The starting design is an antibody Fv modelled against a DUF4019 domain-containing protein from a Gammaproteobacteria bacterium.

Target: MSVKCLKSGFAHICLFAAMFMLLACEKTLEVDPNEVAGSFYTHLKNKDFEAASQMLSEGILGTASRQRWIDFMANVQTDLGGLKNIRIRNVETNTVRAGRMFTFDVSGQYENGNSAETLTLFQSLSASDLEIVSYVVKANGLKAVVPY

Starting design: VH: DVQLQESGPSLVKPSQTLSLTCSVTGDYNFNDWYSWIRKFPGNRLEYMGFVFGGFYYYYNPSLKSRISITRDTSKNQYYLDLNSVTTEDTATYYCANLRNVYWGQGTLVTVSA VL: DIVLTQSPATLSVTPGNSVSLSCRASQSVGERLHWYQQKSHESPRLLIKYGTEIASGIPSRFSGSGSGTDFTLSINSVETEDFGMYFCQQFFSSPDTFGGGTKLEIK

Computed backbone of the complex, before any changes:
Amino acid sequence: MSVKCLKSGFAHICLFAAMFMLLACEKTLEVDPNEVAGSFYTHLKNKDFEAASQMLSEGILGTASRQRWIDFMANVQTDLGGLKNIRIRNVETNTVRAGRMFTFDVSGQYENGNSAETLTLFQSLSASDLEIVSYVVKANGLKAVVPY
Amino acid sequence: DVQLQESGPSLVKPSQTLSLTCSVTGDYNFNDWYSWIRKFPGNRLEYMGFVFGGFYYYYNPSLKSRISITRDTSKNQYYLDLNSVTTEDTATYYCANLRNVYWGQGTLVTVSA
Amino acid sequence: DIVLTQSPATLSVTPGNSVSLSCRASQSVGERLHWYQQKSHESPRLLIKYGTEIASGIPSRFSGSGSGTDFTLSINSVETEDFGMYFCQQFFSSPDTFGGGTKLEIK
């Protein structure tokens, strides 16, 4: 009988006692990149910039603080008005040595303008989760500057 | 259980807009994914696009600017509009929730002069 | 677009025998591949998720294996209700694409 737990490296834990036999460990399903991207944009549409910021990777937060990213996301909608629609124009998938990259090119429609946006997700070889490693917004009338 | 039902005209003339409705019952996951897929004569399936949350959507580039997928949350309905149809758009059209893998029964649309 | 090539196009089998159906992708899709059954006049029915996981309510005679570019659907001891079309679908790269199908028919 093969038992797999969430997060790699816990096989030895699954060999313990009847207590672990009662914990059903299910095969971890790969996270859909559109689920992560869709959730991020849902937070932006709802102006829940704190929740959107919680999806940012450690790497992207190494370039600027979480608060600066929150301010940036809020200022995009100050400059362009509230977010109305997101159209995915292209999703490029690349396998690199460290994992997989998913690059979303999207068009954003805002109350007072349109944007071209790029959202990049990364899944390391050792992780089941996707995390945001890049978020770039370009639009006429945008005063907000990507934090760096 | 979630049930999906496609409805709309079975015959559409070339150059017109094909408009279909997907009615969803039993779905209490408000912000879920809804897709349109079509099956051509000869059994080739084509993924047309999706909408999530009524505002986040993807369209297959093969359909270019001809496609629109929208939602009416008050009726729990999803809509497909395909502009400027030709006889090559004759197919069985399905709406689906591919996340939880529910498919409608499909509706045949014939495009004929 | 990622091309999925299913083989054979038609597979004739006597009930009780076992079969294997192939789906090959033009590039790696990881484990992001589903298998469907579609009988005449019915909507597609999910059989196998993520290449290997049997879907809820599917008889244990169905199984899936493979990852990356090569996937196999196996039916152990085919029953008369199993005849119909079988499709694979990749959802690794947009747009999603489907294989051309394998028709399973009675010998």

Numbering is sequential along each chain, and binder residues are marked heavy or light. Heavy CDR2 pairs with a target strand through backbone hydrogen bonds to Ile86 and Ile88 and leans against the neighbouring helix. Light CDR1 meets the target loop around Glu30. All structures and binding outcomes here come from computational prediction, not measurement.

Each candidate is built on and compared with the reference, the best design so far.

## Candidate 1

Heavy Gly54 grazes target Asn85, while heavy Phe55 rests against target Tyr41, Thr42, Lys45, Asn85 and Ile86. True or false: heavy p.Gly54Lys with heavy p.Phe55Arg would cost binding?

Result: True; predicted binding falls sharply, and no reliable pose emerges. Added positive charges near target Lys45 may be unwelcome.

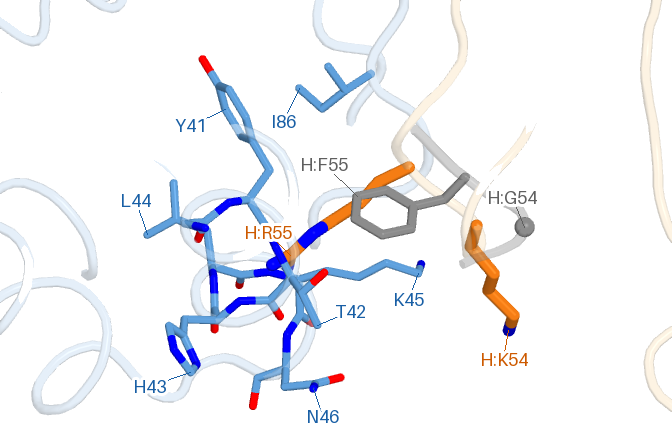
Heavy p.Gly54Lys and p.Phe55Arg are overlaid on the reference pose near target Tyr41 and Lys45, with old side chains gray, new ones orange and target residues blue. The close-ups each come from a single predicted structure, whose polar contacts are dashed; the text counts only contacts that most of the models share.

## Candidate 2

Heavy Tyr59 touches target Arg87, and light Arg32 forms a salt bridge with target Glu30. Would I regret ordering heavy p.Tyr59Gln with light p.Arg32Trp?

Result: Probably; modelled binding gets far worse. The pose is uncertain, perhaps because tryptophan cannot replace the charge pair.

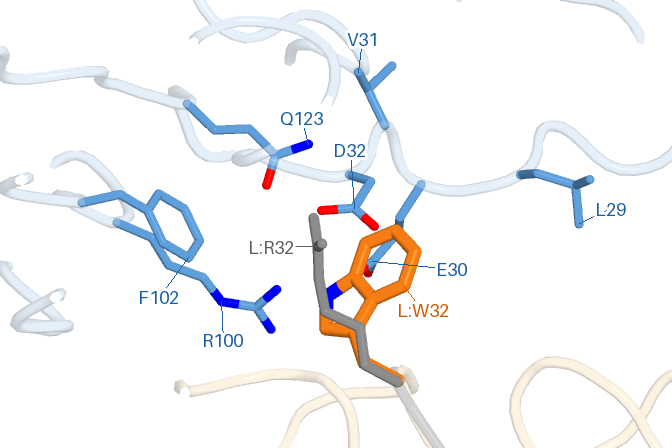
Light p.Arg32Trp is overlaid on the reference pose near target Glu30 and Arg100.

## Candidate 3

Heavy Phe55 spans the target's helix and strand, and light Tyr50 brushes target Glu30. Is heavy p.Phe55Leu with light p.Tyr50Asn likely to make the binder stickier?

Result: No, it is predicted to be much less sticky. Without a dependable pose, neither lost ring can be singled out.

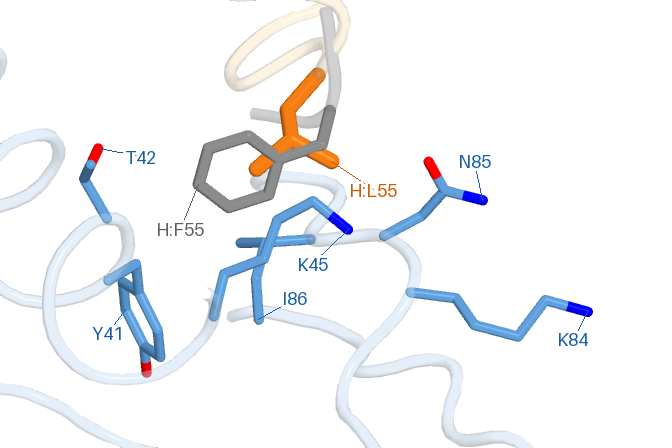
Heavy p.Phe55Leu is overlaid on the reference pose near target Tyr41 and Ile86.

## Candidate 4

Heavy Phe50 contacts target Asn34 and Ile88, while heavy Gly54 skims target Asn85. Can you say whether heavy p.Phe50Leu with heavy p.Gly54Leu raises binding?

Result: It doesn't; computed binding drops steeply, with no settled pose. Glycine may permit a loop shape that leucine resists.

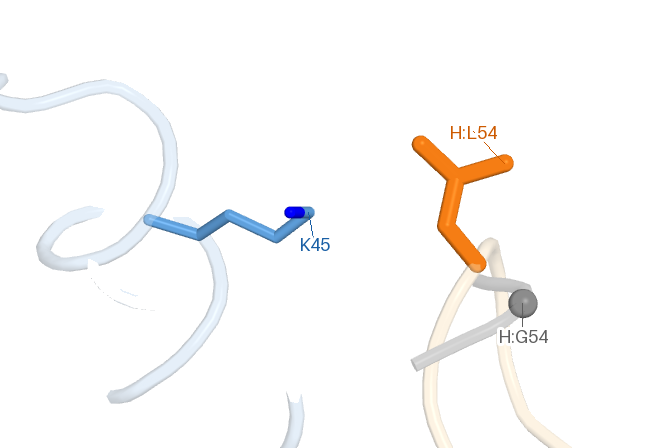
Heavy p.Gly54Leu is overlaid on the reference pose near target Lys45.

## Candidate 5

Heavy Tyr56 hydrogen-bonds to target Asn34 and touches Ala37, Gly38, Tyr41, Ile86 and Ile88. Light Glu31 sits near the similarly negative target Glu30. Is heavy p.Tyr56Leu with light p.Glu31Arg going to bind worse?

Result: No, it is predicted to bind better, and it becomes the reference. The leucine keeps target Tyr41, Ile86 and Ile88, and the arginine forms a salt bridge with Glu30. Turning repulsion into attraction plausibly helps, as may leucine's hydrophobic fit, but their effects are not separated.

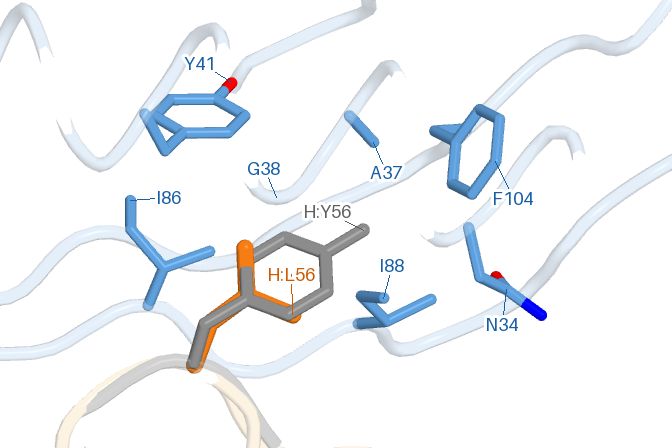
Heavy p.Tyr56Leu is shown with target Tyr41, Ile86 and Ile88.

## Candidate 6

Light Arg32 engages target Glu30, Val31, Pro33 and Gln123, while light Glu53 just reaches target Leu29. Could you tell me whether light p.Arg32Lys with light p.Glu53Phe tends to improve or spoil binding?

Result: It tends to spoil predicted binding. The phenylalanine contacts target Val3 and Leu29, but the lysine keeps only the hydrogen bond to Val31's backbone. Arginine's branched tip may matter beyond its charge.

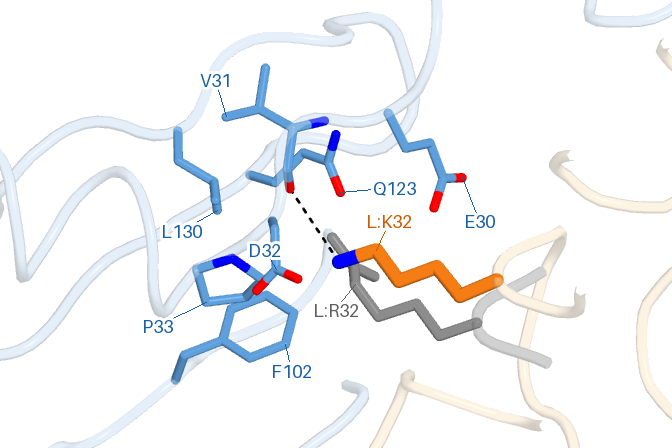
Light p.Arg32Lys is shown with target Glu30, Val31 and Gln123.

## Candidate 7

Heavy Phe55 and Leu56 both press on target Tyr41 and Ile86. True or false: heavy p.Phe55Leu with heavy p.Leu56Ile would cost binding?

Result: True; much of the predicted binding is lost. The isoleucine adds target Gly38, while the new leucine keeps its backbone bond to Ile86 but loses the packing there. Heavy Phe50 also leaves target Ile88. Shape seems to count alongside hydrophobicity.

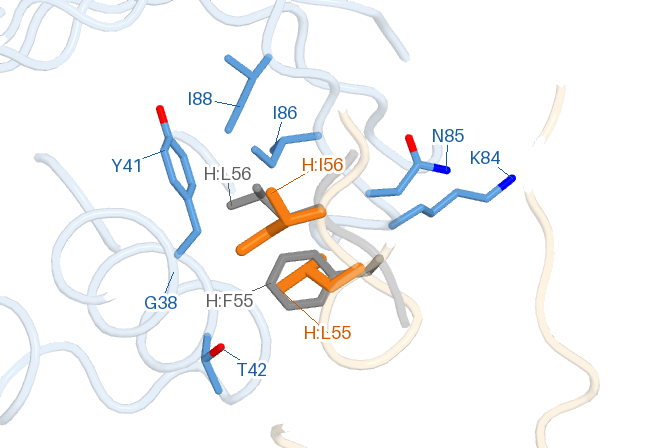
Heavy p.Phe55Leu and p.Leu56Ile are shown with target Tyr41 and Ile86.

## Candidate 8

Heavy Tyr59 lies against target Arg87, and light Ser93 grazes target Thr93. Would I regret ordering heavy p.Tyr59Pro with light p.Ser93Lys?

Result: Probably; expected binding is far weaker, with no trustworthy pose. Proline may distort the binder's strand.

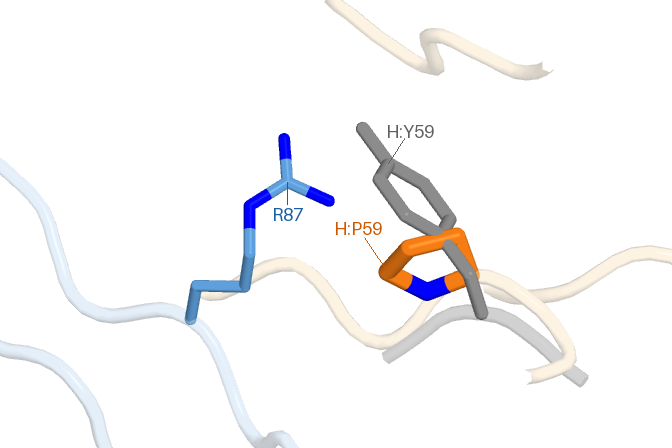
Heavy p.Tyr59Pro is shown with target Arg87.

## Candidate 9

Heavy Phe50 touches target Asn34 and Ile88, and light Arg31 pairs with target Glu30. Is heavy p.Phe50Ile with light p.Arg31Lys likely to make the binder stickier?

Result: No, it is predicted to be far less sticky. No reliable contacts are available to explain why.

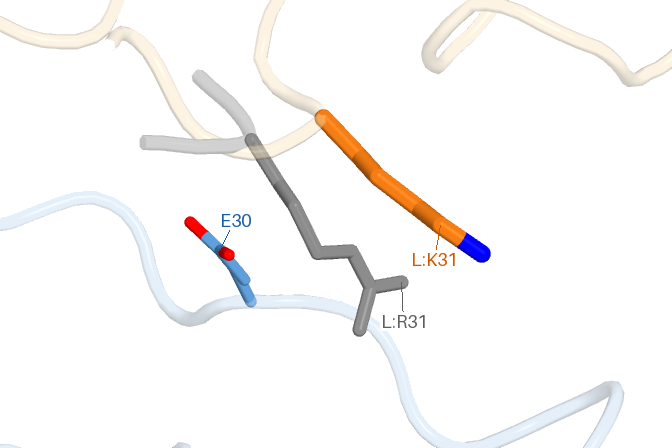
Light p.Arg31Lys is shown with target Glu30.

## Candidate 10

Heavy Leu56 sits among target Tyr41, Ile86 and Ile88, while light Arg32 holds target Glu30. Can you say whether heavy p.Leu56Tyr with light p.Arg32His raises binding?

Result: It doesn't; it greatly lowers modelled binding and leaves the pose unresolved. The starting design accommodates this tyrosine, so suspicion falls more on the histidine.

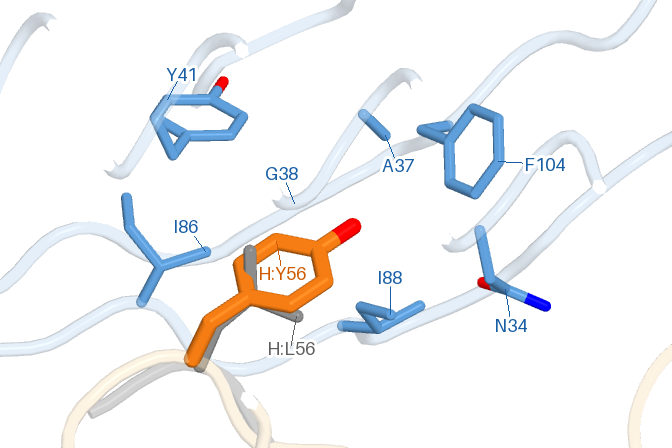
Heavy p.Leu56Tyr is shown with target Asn34, Tyr41 and Ile88.

## Candidate 11

Heavy Tyr58 touches target Ile88, and light Ser28 has no lasting target contact. Is heavy p.Tyr58Lys with light p.Ser28Pro going to bind worse?

Result: Yes, worse in the prediction. The lysine still reaches target Ile88, but heavy Phe50 loses that contact and light Ser94 loses target Val91. Either substitution may shift the surrounding packing.

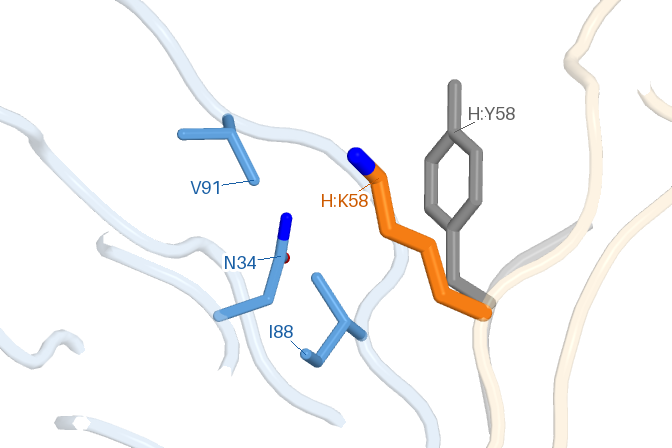
Heavy p.Tyr58Lys is shown with target Ile88 and Val91.

## Candidate 12

Heavy Phe50 meets target Asn34 and Ile88, while light Phe91 brushes target Asp32. Could you tell me whether heavy p.Phe50Ser with light p.Phe91His tends to improve or spoil binding?

Result: It seems to do neither; predicted binding is about level, and the reference stays. The serine makes no steady contact, but the histidine hydrogen-bonds to target Asp32, and heavy Trp33 gains Ile88 and a bond to Asn34's backbone. These gains may offset the missing ring.

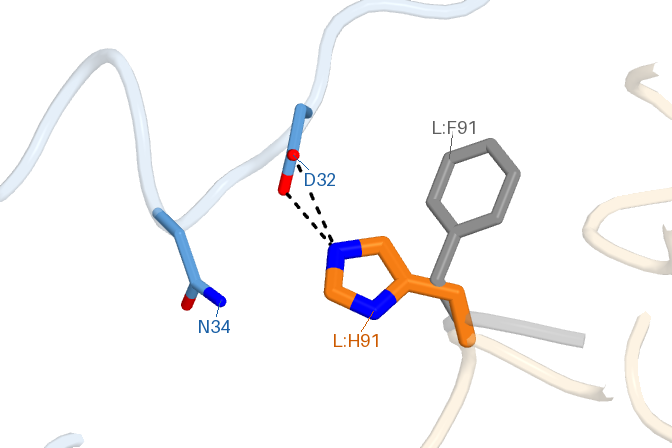
Light p.Phe91His is shown with target Asp32 and Asn34.

## Candidate 13

Heavy Phe30 has no stable target contact, whereas heavy Phe55 lies against target Tyr41 and its neighbours. True or false: heavy p.Phe30Tyr with heavy p.Phe55His would cost binding?

Result: True; the computed loss is large, with no convincing pose. Histidine may be too small and polar for this patch.

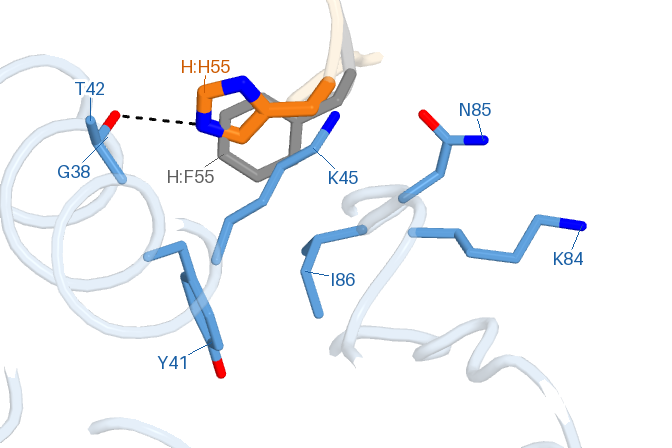
Heavy p.Phe55His is shown with target Tyr41, Thr42 and Lys45.

## Candidate 14

Heavy Gly54 skims target Asn85, and heavy Leu56 contacts target Tyr41, Ile86 and Ile88. Would I regret ordering heavy p.Gly54Glu with heavy p.Leu56Val?

Result: Probably; predicted binding gets much worse. The glutamate finds no steady partner, the valine misses target Tyr41, and heavy Phe55 loses its packing against target Ile86. Shorter reach and an altered loop could both contribute.

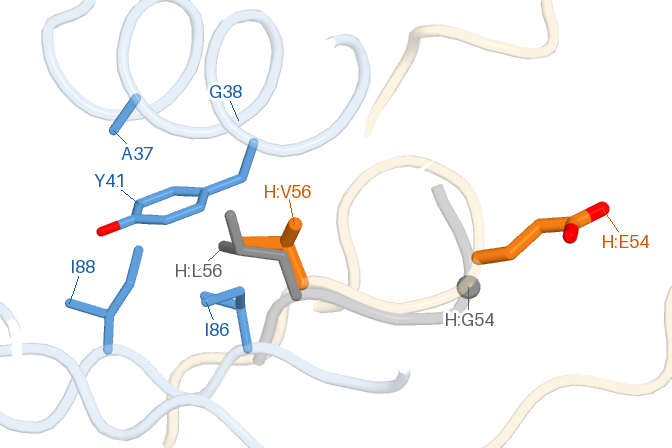
Heavy p.Gly54Glu and p.Leu56Val are shown with target Tyr41, Ile86 and Ile88.

## Candidate 15

Heavy Phe55 touches target Tyr41 and Ile86, and light Arg32 pairs with target Glu30. Is heavy p.Phe55Tyr with light p.Arg32Ser likely to make the binder stickier?

Result: No, it is expected to be far less sticky, and its placement is uncertain. Serine cannot form the salt bridge, and tyrosine's hydroxyl may also fit poorly.

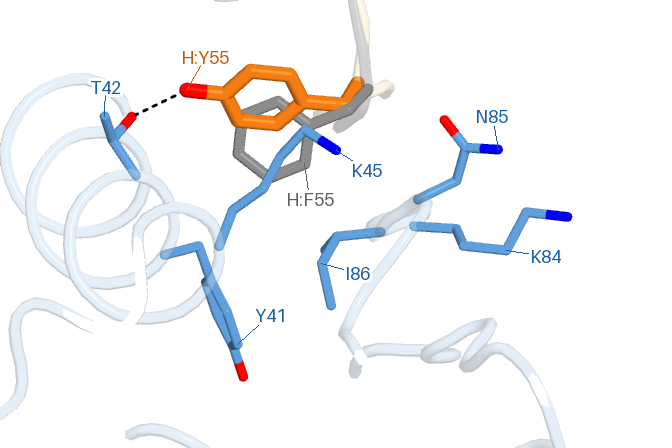
Heavy p.Phe55Tyr is shown with target Tyr41, Lys45 and Ile86.

## Candidate 16

Heavy Phe55 and Tyr58 cover target Ile86 and Ile88, respectively. Can you say whether heavy p.Phe55His with heavy p.Tyr58Ser raises binding?

Result: It doesn't; modelled binding falls a long way, without a dependable pose. Both substitutions remove hydrophobic surface that the target strand probably favors.

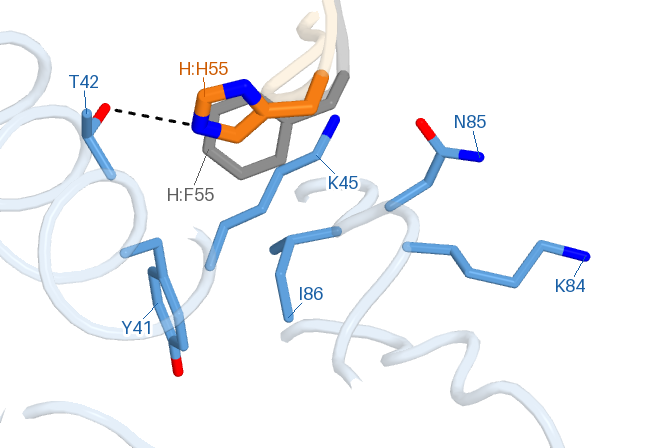
Heavy p.Phe55His is shown with target Tyr41, Asn85 and Ile86.

## Candidate 17

Heavy Asp32 has no steady target contact, while heavy Trp33 touches target Asp32, Asn34 and Glu35. Is heavy p.Asp32Lys with heavy p.Trp33Leu going to bind worse?

Result: No, it is predicted to bind better, and it becomes the reference. The leucine keeps target Asn34 and Glu35, the lysine finds no lasting partner, and light Arg32 loses target Pro33. These contacts do not explain the gain, though replacing negative charge with positive near an acidic surface may help.

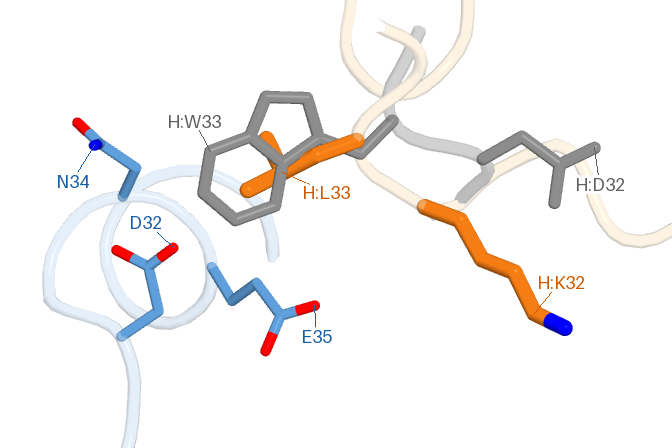
Heavy p.Asp32Lys and p.Trp33Leu are shown with target Asp32, Asn34 and Glu35.

## What the target wants

Candidate 17 is the best overall, with far better predicted binding than the start. It carries heavy p.Asp32Lys, p.Trp33Leu and p.Tyr56Leu, plus light p.Glu31Arg.

Final design: VH: DVQLQESGPSLVKPSQTLSLTCSVTGDYNFNKLYSWIRKFPGNRLEYMGFVFGGFLYYYNPSLKSRISITRDTSKNQYYLDLNSVTTEDTATYYCANLRNVYWGQGTLVTVSA VL: DIVLTQSPATLSVTPGNSVSLSCRASQSVGRRLHWYQQKSHESPRLLIKYGTEIASGIPSRFSGSGSGTDFTLSINSVETEDFGMYFCQQFFSSPDTFGGGTKLEIK

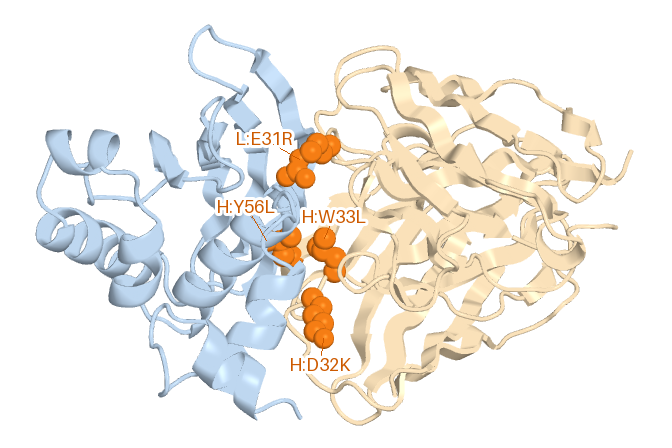
The final complex shows the target in pale blue, the binder in pale orange and the changed side chains as orange spheres.

The predictions favor backbone pairing from heavy Phe55 and Tyr57 to the target strand at Ile86 and Ile88, surrounded by well-fitted hydrophobic side chains. That means heavy Phe55 and Leu56 against target Tyr41, heavy Tyr58 and Tyr59 along the strand, and probably glycine at heavy 54. They also favor positive charge facing the acidic patch, with light Arg31 and Arg32 at target Glu30 and heavy Arg99 at target Glu35. Leucine suffices at heavy 33 alongside heavy Lys32.

They disfavor replacing heavy Gly54, heavy Phe55 or light Arg32, even with similar residues where those are tried. Because every candidate pairs two substitutions, these preferences for individual positions remain inferences.